# Side-chain changes in a nanobody against a Hydrogenobacter thermophilus nucleotidyltransferase family protein

Target sequence: MNEIRKNKTVGFFILAAGRCERFGAPKFLFPYEGMPLLKRLLEKCLIVEPEHTYIITGAYHKEIASKVENGRLIYNPKYSEGMASSIRLVSEKATELELEAIVLILSDQPFVNDYMLRMLINRFNEGYDIVSFEKNGEPCPPSLFSRRYYKALAELKGDTGAKKIIKEAKRKEVIRGFDHLLEDFDNVWDYLRLTSEDPLKRS

Starting nanobody, numbered sequentially: QVQLQESGGGLVQAGGSLRLSCAVSGITLDKVLVYWYRQAPGKQRELVAIIGFNGETDYADSAKGRFTISRDNTKNTVYLQMDNLKPEDTAVYYCNALSFEAQYWGQGTQVTVSS

Predicted starting complex, target first:
């Protein structure tokens, strides 16, 4: 009897399609420790999943293309409709690629690392259908969704729908204790607070 | 190489106005986000005003309604118009820039507001 050992296939999708209106620029392309934030995040994802790691682009597609590998970009022409349109595109690509799970990753969390991403995969391999981090008592990306949730993700409207899916899931794992690595930023004040060099070190 | 040169500081009476200038060389204003911060003796630095790549602006609460950040792309210069100045506005004002490659710092210009 021939049994084909099947490794579970997981895709990483970085959501970077937004216009970053409060920041006034593509916030994920600004530098941290000598590298664009988005490129740092992409490299962390590639350490864990070199074959199926993608960036969903939109408003800043051209700028992202100039800074990161083009073969990993998926343009969302409906980016102006909001984050749900990007999640729908991810669901379509995950189905096309026959991925067993996806990880949705936000481009505004500069401290997400490969250890955290590997924790998501390890819990999925242990049999969970949803694996998410928690910040301040609420589900917080990065979050893993098994293929059984692709239809539900494709039907989402707004951000609260994804949290509801996670909260209502029965076979889920919630990872706590990472709040300090889940910090996000919306504006230049936040970016400078989280990433700025100490001016006293410049003297 | 990128350089920032501030000017326009000085001594002014409370209620008065000053206009600070930040001349940028080595990079065009559409490739940098420019911001002003200030630091008074013995105090932590404070972000004052920001102008983004597309000319969009934002302000700290202490500056809102009194200060206006603007830019002139043909002169590659950013301005901070400061109206209704108060003694609490006394500080060294720094013009800084943020590009996709690096942060750049100016040398600072002193603003002193007498009562």
């Amino acid at each position: 009897m021939n049994e084909i050992r099947k490794n579970k296939t997981v895709g990483f999708f970085i959501l970077a399609a937004g216009r970053c209106e409060r920041f006034g620029a593509p916030k994920f392309l600004f530098p941290y420790e000598g590298m664009p934030l988005l490129k740092r995040l992409l490299e962390k994802c590639l350490i864990v999943e070199p074959e199926h790691t993608y960036i969903i682009t939109g408003a800043y597609h051209k700028e992202i293309a100039s800074k990161v590998e083009n073969g990993r970009l998926i343009y969302n022409p409906k980016y102006s409709e909001g984050m749900a349109s990007s999640i729908r595109l991810v669901s379509e690509k995950a189905t096309e690629l026959e991925l067993e799970a996806i990880v949705l990753i936000l481009s505004d969390q500069p401290f997400v690392n490969d250890y955290m991403l590997r924790m998501l995969i390890n819990r999925f391999n242990e049999g969970y259908d949803i694996v998410s981090f928690e910040k301040n008592g609420e589900p917080c990306p990065p979050s893993l969704f098994s293929r059984r949730y692709y239809k539900a993700l494709a039907e989402l409207k707004g951000d609260t729908g994804a949290k509801k899916i996670i909260k209502e899931a029965k076979r889920k794992e919630v990872i706590r204790g990472f709040d300090h690595l889940l910090e996000d930023f919306d504006n230049v004040w936040d970016y400078l607070r989280l990433t700025s060099e100490d001016p006293l070190k410049r003297s | 190489q990128v350089q920032l040169q501030e000017s326009g500081g000085g001594l002014v009476q409370a209620g008065g106005s000053l206009r600070l200038s930040c001349a940028v060389s080595g990079i065009t204003l559409d490739k940098v986000l420019v911001y002003w911060y200030r630091q008074a003796p013995g105090k932590q630095r404070e972000l004052v005003a920001i102008i983004g790549f597309n000319g969009e602006t934002d302000y700290a609460d202490s500056a809102k309604g009194r200060f206006t950040i603007s830019r002139d792309n043909t002169k590659n210069t950013v301005y901070l118009q400061m109206d209704n100045l108060k003694p609490e506005d006394t500080a060294v004002y720094y013009c800084n820039a943020l590009s996709f490659e690096a942060q750049y710092w100016g040398q600072g210009t002193q603003v002193t507001v007498s009562s």

All structures and binding effects described here are computed, not measured.

## F53V

The nanobody's Phe53, in CDR2, rests against Ala25 and Phe30 in the target's loops. Changing it to valine is predicted to be neutral, so the starting design remains the parent sequence. The variant cannot be placed reliably on the target, which leaves the smaller side chain's contacts unknown.

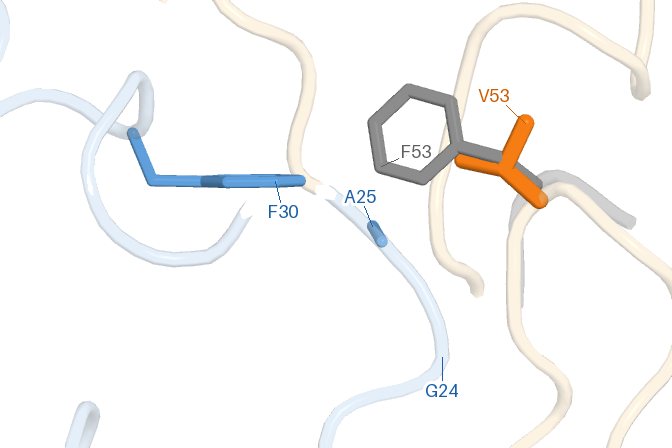
F53V beside target Gly24, Ala25 and Phe30, with the old side chain gray, the new one orange and target residues blue. Each close-up shows one of several predicted models, with close polar atoms joined by dashes; the text follows the consensus of the predictions, so the two can differ.

## L33F and Q103K

Leu33 in CDR1 touches target Val188, while Gln103 in CDR3 only grazes target Tyr191 and Leu192. This variant ranks higher and becomes the parent sequence.

Phe33 keeps Val188 and also reaches target Phe30, Tyr191 and Leu192, and Lys103 forms a salt bridge with target Glu197. Elsewhere, the nanobody's Tyr37, Arg45 and Asp58 pick up target Pro199, Asp198 and Trp189, respectively. Both fuller hydrophobic packing and the new charge pair could contribute.

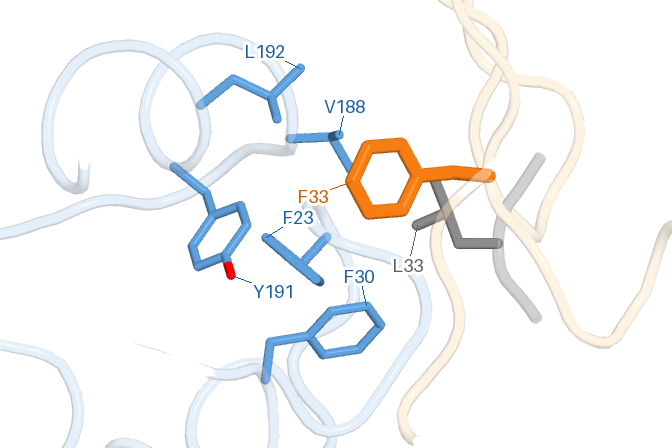
L33F with target Phe23, Phe30, Val188, Tyr191 and Leu192.

## Y35S, F53Y and Y59F

Tyr35 in CDR1 lies against target Leu192, Phe53 now covers target Gly24, Ala25 and Phe30, and Tyr59 in CDR2 skims target Trp189. Together the changes are predicted to be deleterious, and they are dropped.

No dependable pose emerges. Losing the ring at 35 or bringing a hydroxyl to a nonpolar patch at 53 might be costly, but the effects cannot be separated.

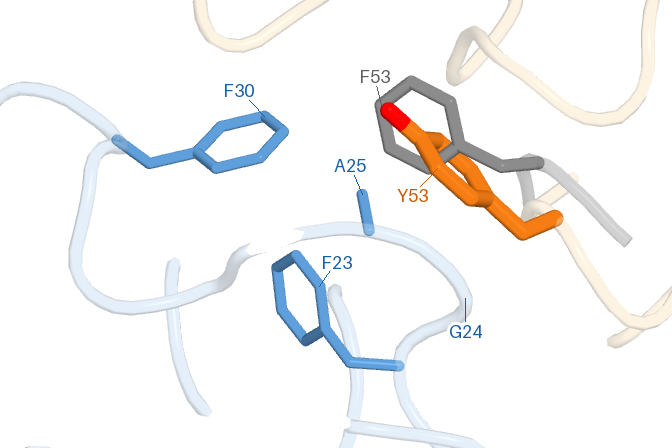
F53Y with target Phe23, Gly24, Ala25 and Phe30.

## F53M

Here Phe53 alone is changed, from its place against target Gly24, Ala25 and Phe30. The methionine variant is far superior by the score and takes over as the parent sequence.

Met53 retains only Phe30. Meanwhile, the nanobody's Lys103 gains hydrogen bonds to target Thr195, including its backbone, and Tyr37 leaves target Pro199. A long, flexible side chain may let the nanobody settle in a way that neither a rigid ring nor a short valine allows.

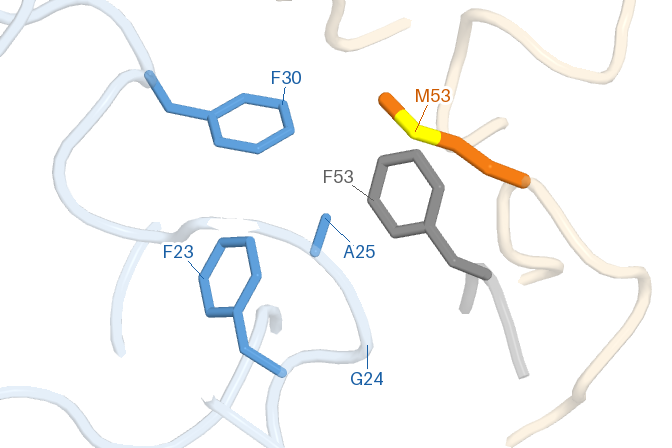
F53M with target Phe23, Gly24, Ala25 and Phe30.

## I50F

Ile50 in CDR2 sits on Val188 and Trp189 of a target helix. With phenylalanine there, the variant ranks far lower and is set aside.

The ring touches the same residues, so the contacts alone do not explain the drop. It may be too bulky for a space that suits an aliphatic side chain.

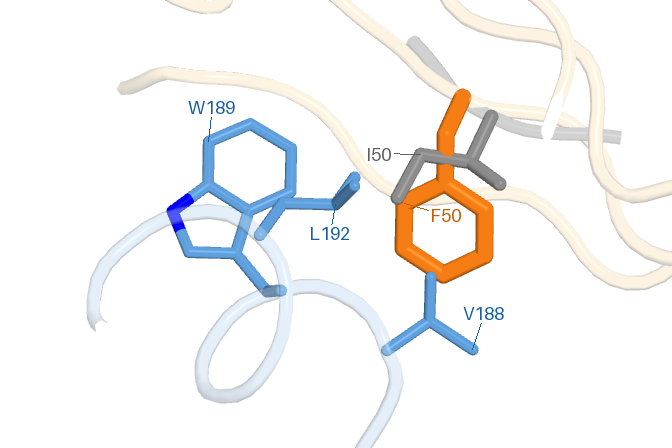
I50F with target Val188, Trp189 and Leu192.

## I50L and A97V

Ile50, against target Val188 and Trp189, becomes leucine, and Ala97, a CDR3 residue with no consistent target contact, becomes valine. The pair is predicted to be neutral, and the parent sequence stands.

Leu50 keeps both partners, while Val97 also stays clear of the target. Leucine matches isoleucine in size and hydrophobicity, which probably makes it tolerable.

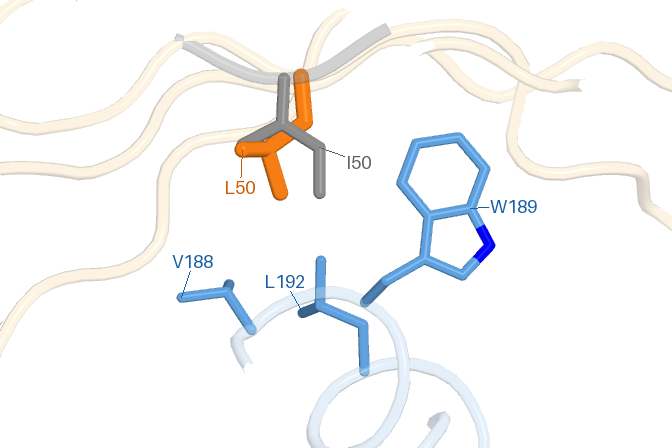
I50L with target Val188, Trp189 and Leu192.

## F33L, A102G and K103Q

In the parent sequence, Phe33 nestles among target Phe23, Ala25, Phe30 and Val188. Ala102 in CDR3 brushes target Pro31 and Ser203, and Lys103 lies along target Tyr191 while hydrogen bonding to Thr195. Changing all three gives a variant that is far inferior by the score and is discarded.

Leu33 holds only Phe23 and Val188, Gly102 grazes Pro31, and Gln103 loses the hydrogen bonds. The nanobody's Asp58 and Ala60 also leave target Trp189, although Tyr37 and Met53 gain contacts. The reversions at 33 and 103 are plausible causes, but neither is isolated.

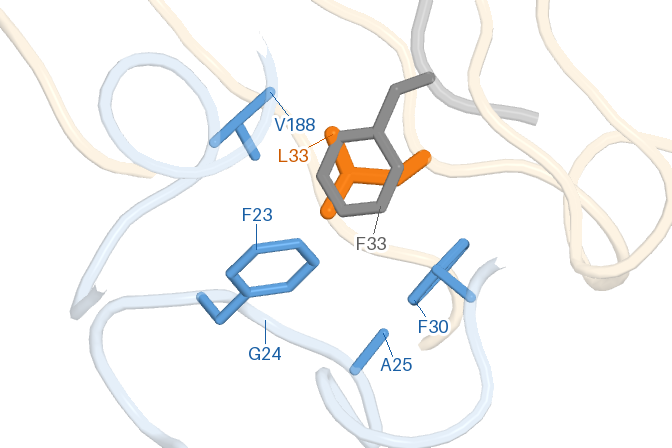
F33L with target Phe23, Gly24, Ala25, Phe30 and Val188.

## L98I

Leu98 in CDR3 touches both Phe30 and Tyr191 of the target. Isoleucine here is predicted to be deleterious, so leucine stays.

Ile98 keeps these partners and adds target Leu192, but the nanobody's Ala60 loses target Trp189. The site may be sensitive to shape, with a branch nearer the backbone disturbing the fit. An added contact need not improve a design.

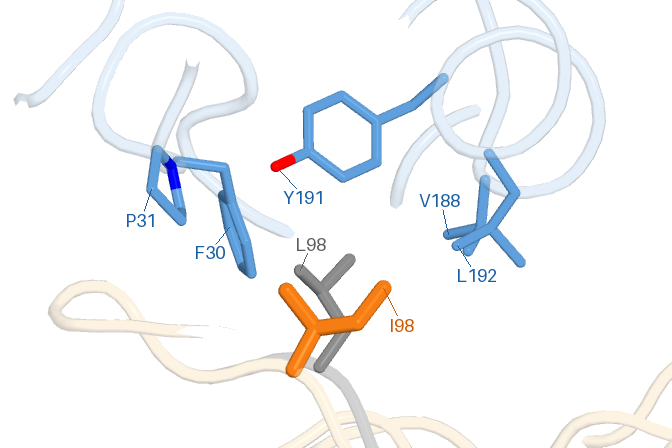
L98I with target Phe30, Pro31, Val188, Tyr191 and Leu192.

## I50L, L98F and S99F

Ile50 contacts target Val188 and Trp189, Leu98 contacts target Phe30 and Tyr191, and Ser99 in CDR3 just reaches target Phe30 and Pro31. The combination ranks lower and is not kept.

Leu50 preserves its contacts, Phe98 adds target Val188 and Leu192, and Phe99 meets Phe30. However, the pose shifts, Met53 loses Phe30, and Lys103 no longer bonds to target Thr195. The adjacent rings may push the nanobody out of position.

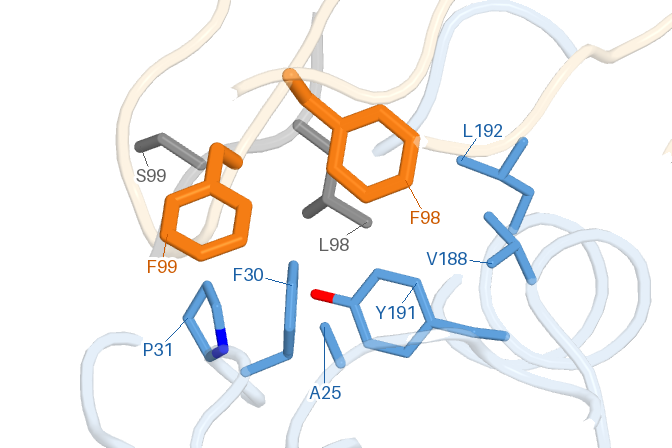
L98F and S99F with target Ala25, Phe30, Pro31, Val188, Tyr191 and Leu192.

## K103Y

Lys103 rests on target Tyr191 and hydrogen bonds to Thr195. By the score, the tyrosine variant is inferior, and lysine is retained.

Tyr103 preserves these interactions and adds target Leu192 and Ser196, so lost contacts are not the explanation. Lysine's flexibility, or its positive charge near the target's acidic Glu197 and Asp198, may matter.

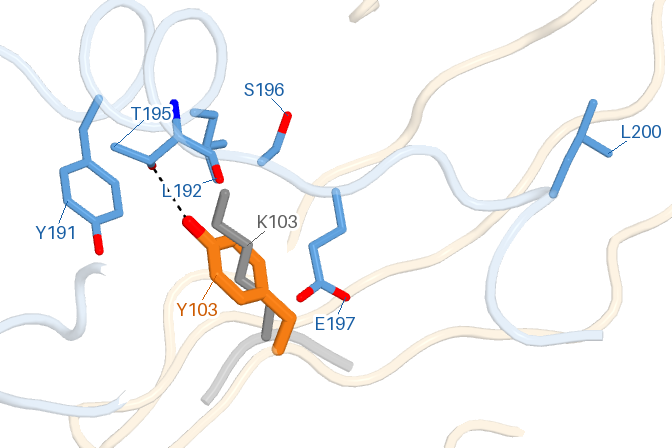
K103Y with target Tyr191, Leu192, Thr195, Ser196, Glu197 and Leu200.

## Y59F, F100L and A102G

Phe100 in CDR3 lies against target Pro26, Leu29, Phe30 and Lys67. Tyr59 only skims target Trp189, as Ala102 does target Pro31 and Ser203. These changes are predicted to be beneficial together, and all three enter the parent sequence.

Leu100 keeps just Leu29 and Phe30, Phe59 and Gly102 remain peripheral, and Met53 gains target Ala25. A smaller hydrophobic residue and a more flexible CDR3 may fit more easily, though no single change can be credited.

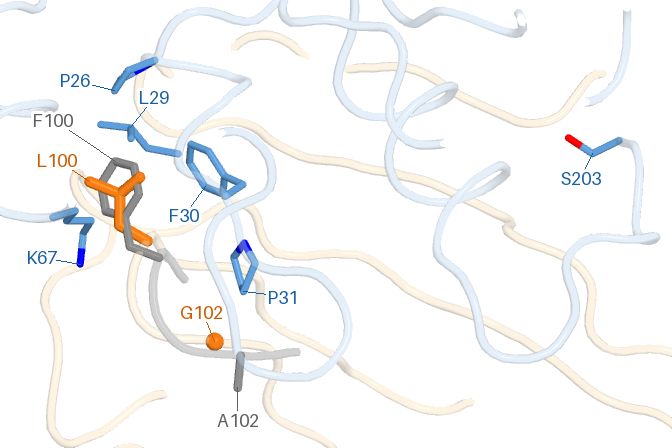
F100L and A102G with target Pro26, Leu29, Phe30, Pro31, Lys67 and Ser203.

## T28P and I50L

Thr28 in CDR1 has no lasting contact with the target, whereas Ile50 lies on target Val188 and Trp189. The variant ranks about level with the parent sequence, which is kept.

Pro28 likewise makes no stable contact, and Leu50 again holds both partners, suggesting that the interface is little altered.

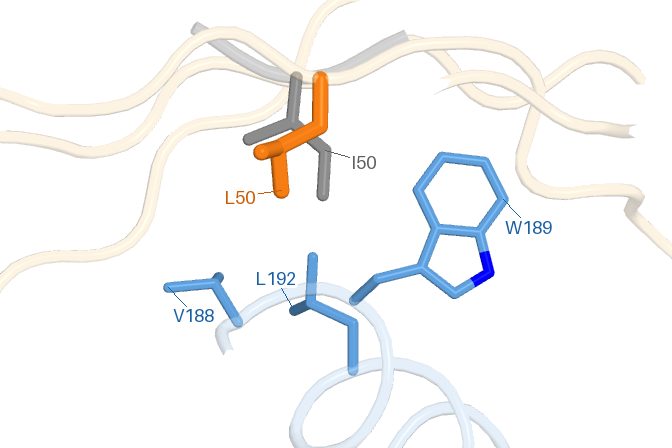
I50L with target Val188, Trp189 and Leu192.

## Y35E and L100G

Tyr35 covers target Leu192, and Leu100 touches target Leu29 and Phe30. Changing both is predicted to be strongly deleterious, and neither change is carried forward.

The variant has no trustworthy pose. Glutamate would put a charge against a hydrophobic residue, and glycine removes a packing side chain altogether. Either could be responsible.

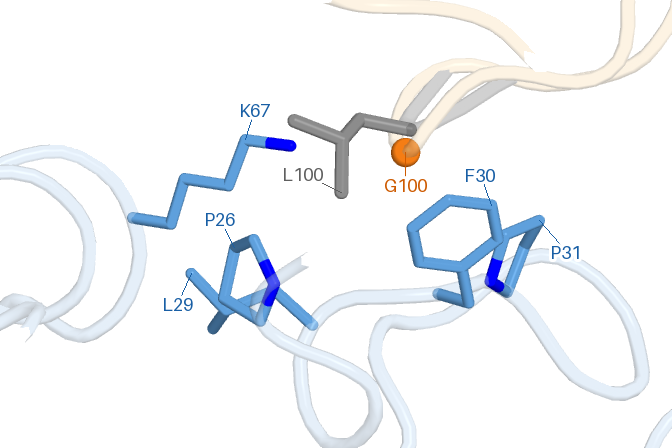
L100G with target Pro26, Leu29, Phe30, Pro31 and Lys67.

## I50L and S99N

Ile50 rests on target Val188 and Trp189, while Ser99 sits at the fringe of target Phe30 and Pro31. The predicted effect is neutral, leaving the parent sequence in place.

Leu50 and Asn99 behave much like the residues they replace, probably because the chemistry is similar. Met53 loses target Ala25 and Phe30 at no evident cost, so those contacts may not be the source of its advantage.

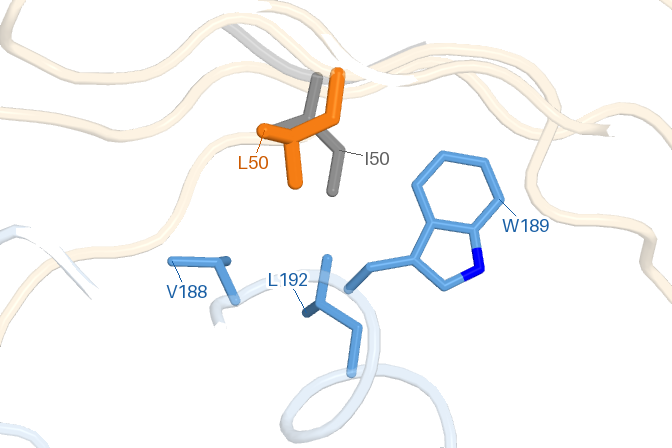
I50L with target Val188, Trp189 and Leu192.

## Y35V

Tyr35, against target Leu192, is changed on its own. Valine ranks lower, and tyrosine stays.

Val35 still touches Leu192, but presumably covers it less fully. This agrees with the serine and glutamate variants, which also lack the ring, though they carry other changes.

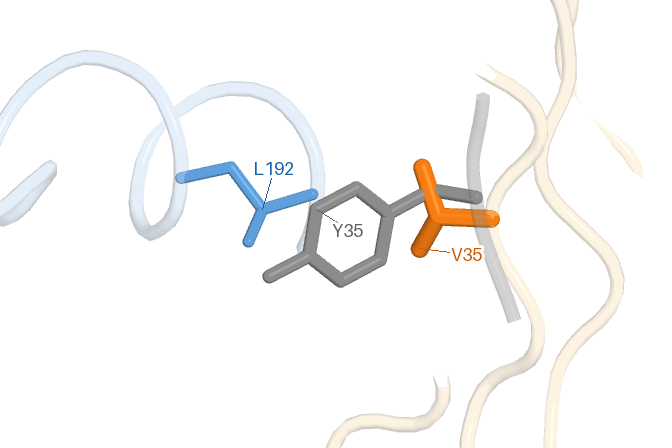
Y35V with target Leu192.

## What the predictions favor

The best design carries L33F, F53M, Y59F, F100L, A102G and Q103K. It ranks far higher than the starting nanobody, and its predicted interface is of moderate confidence.

Its sequence: QVQLQESGGGLVQAGGSLRLSCAVSGITLDKVFVYWYRQAPGKQRELVAIIGMNGETDFADSAKGRFTISRDNTKNTVYLQMDNLKPEDTAVYYCNALSLEGKYWGQGTQVTVSS

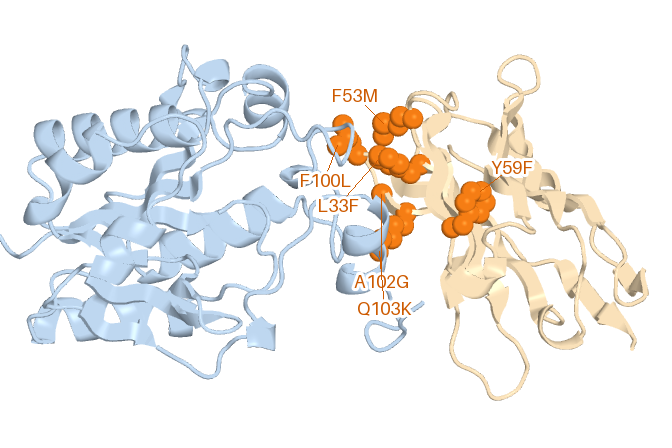
The final complex, with the target pale blue, the nanobody pale orange and side chains that differ from the start as orange spheres.

The predictions favor hydrophobic coverage of the target's loops around Phe30 and its helix from Val188 to Leu192. Nanobody Phe33 spans both, as does Leu98. Position 35 prefers tyrosine against target Leu192, and position 50 takes isoleucine or leucine against Val188 and Trp189. Flexible Met53, the only gain traced to a single change, joins Leu100 beside target Phe30.

Nanobody Leu47, Asp58 and Ala60 also rest on target Trp189, and Glu101 forms a salt bridge with target Lys67, but these positions are untested. At 103, lysine is favored and hydrogen bonds to target Thr195.

The predictions argue against phenylalanine at 50, isoleucine at 98, tyrosine at 103 and shrinking Tyr35. Evidence from combined changes also discourages paired rings at 98 and 99, and glycine at 100. On this target, fit appears to matter more than added bulk or extra contacts.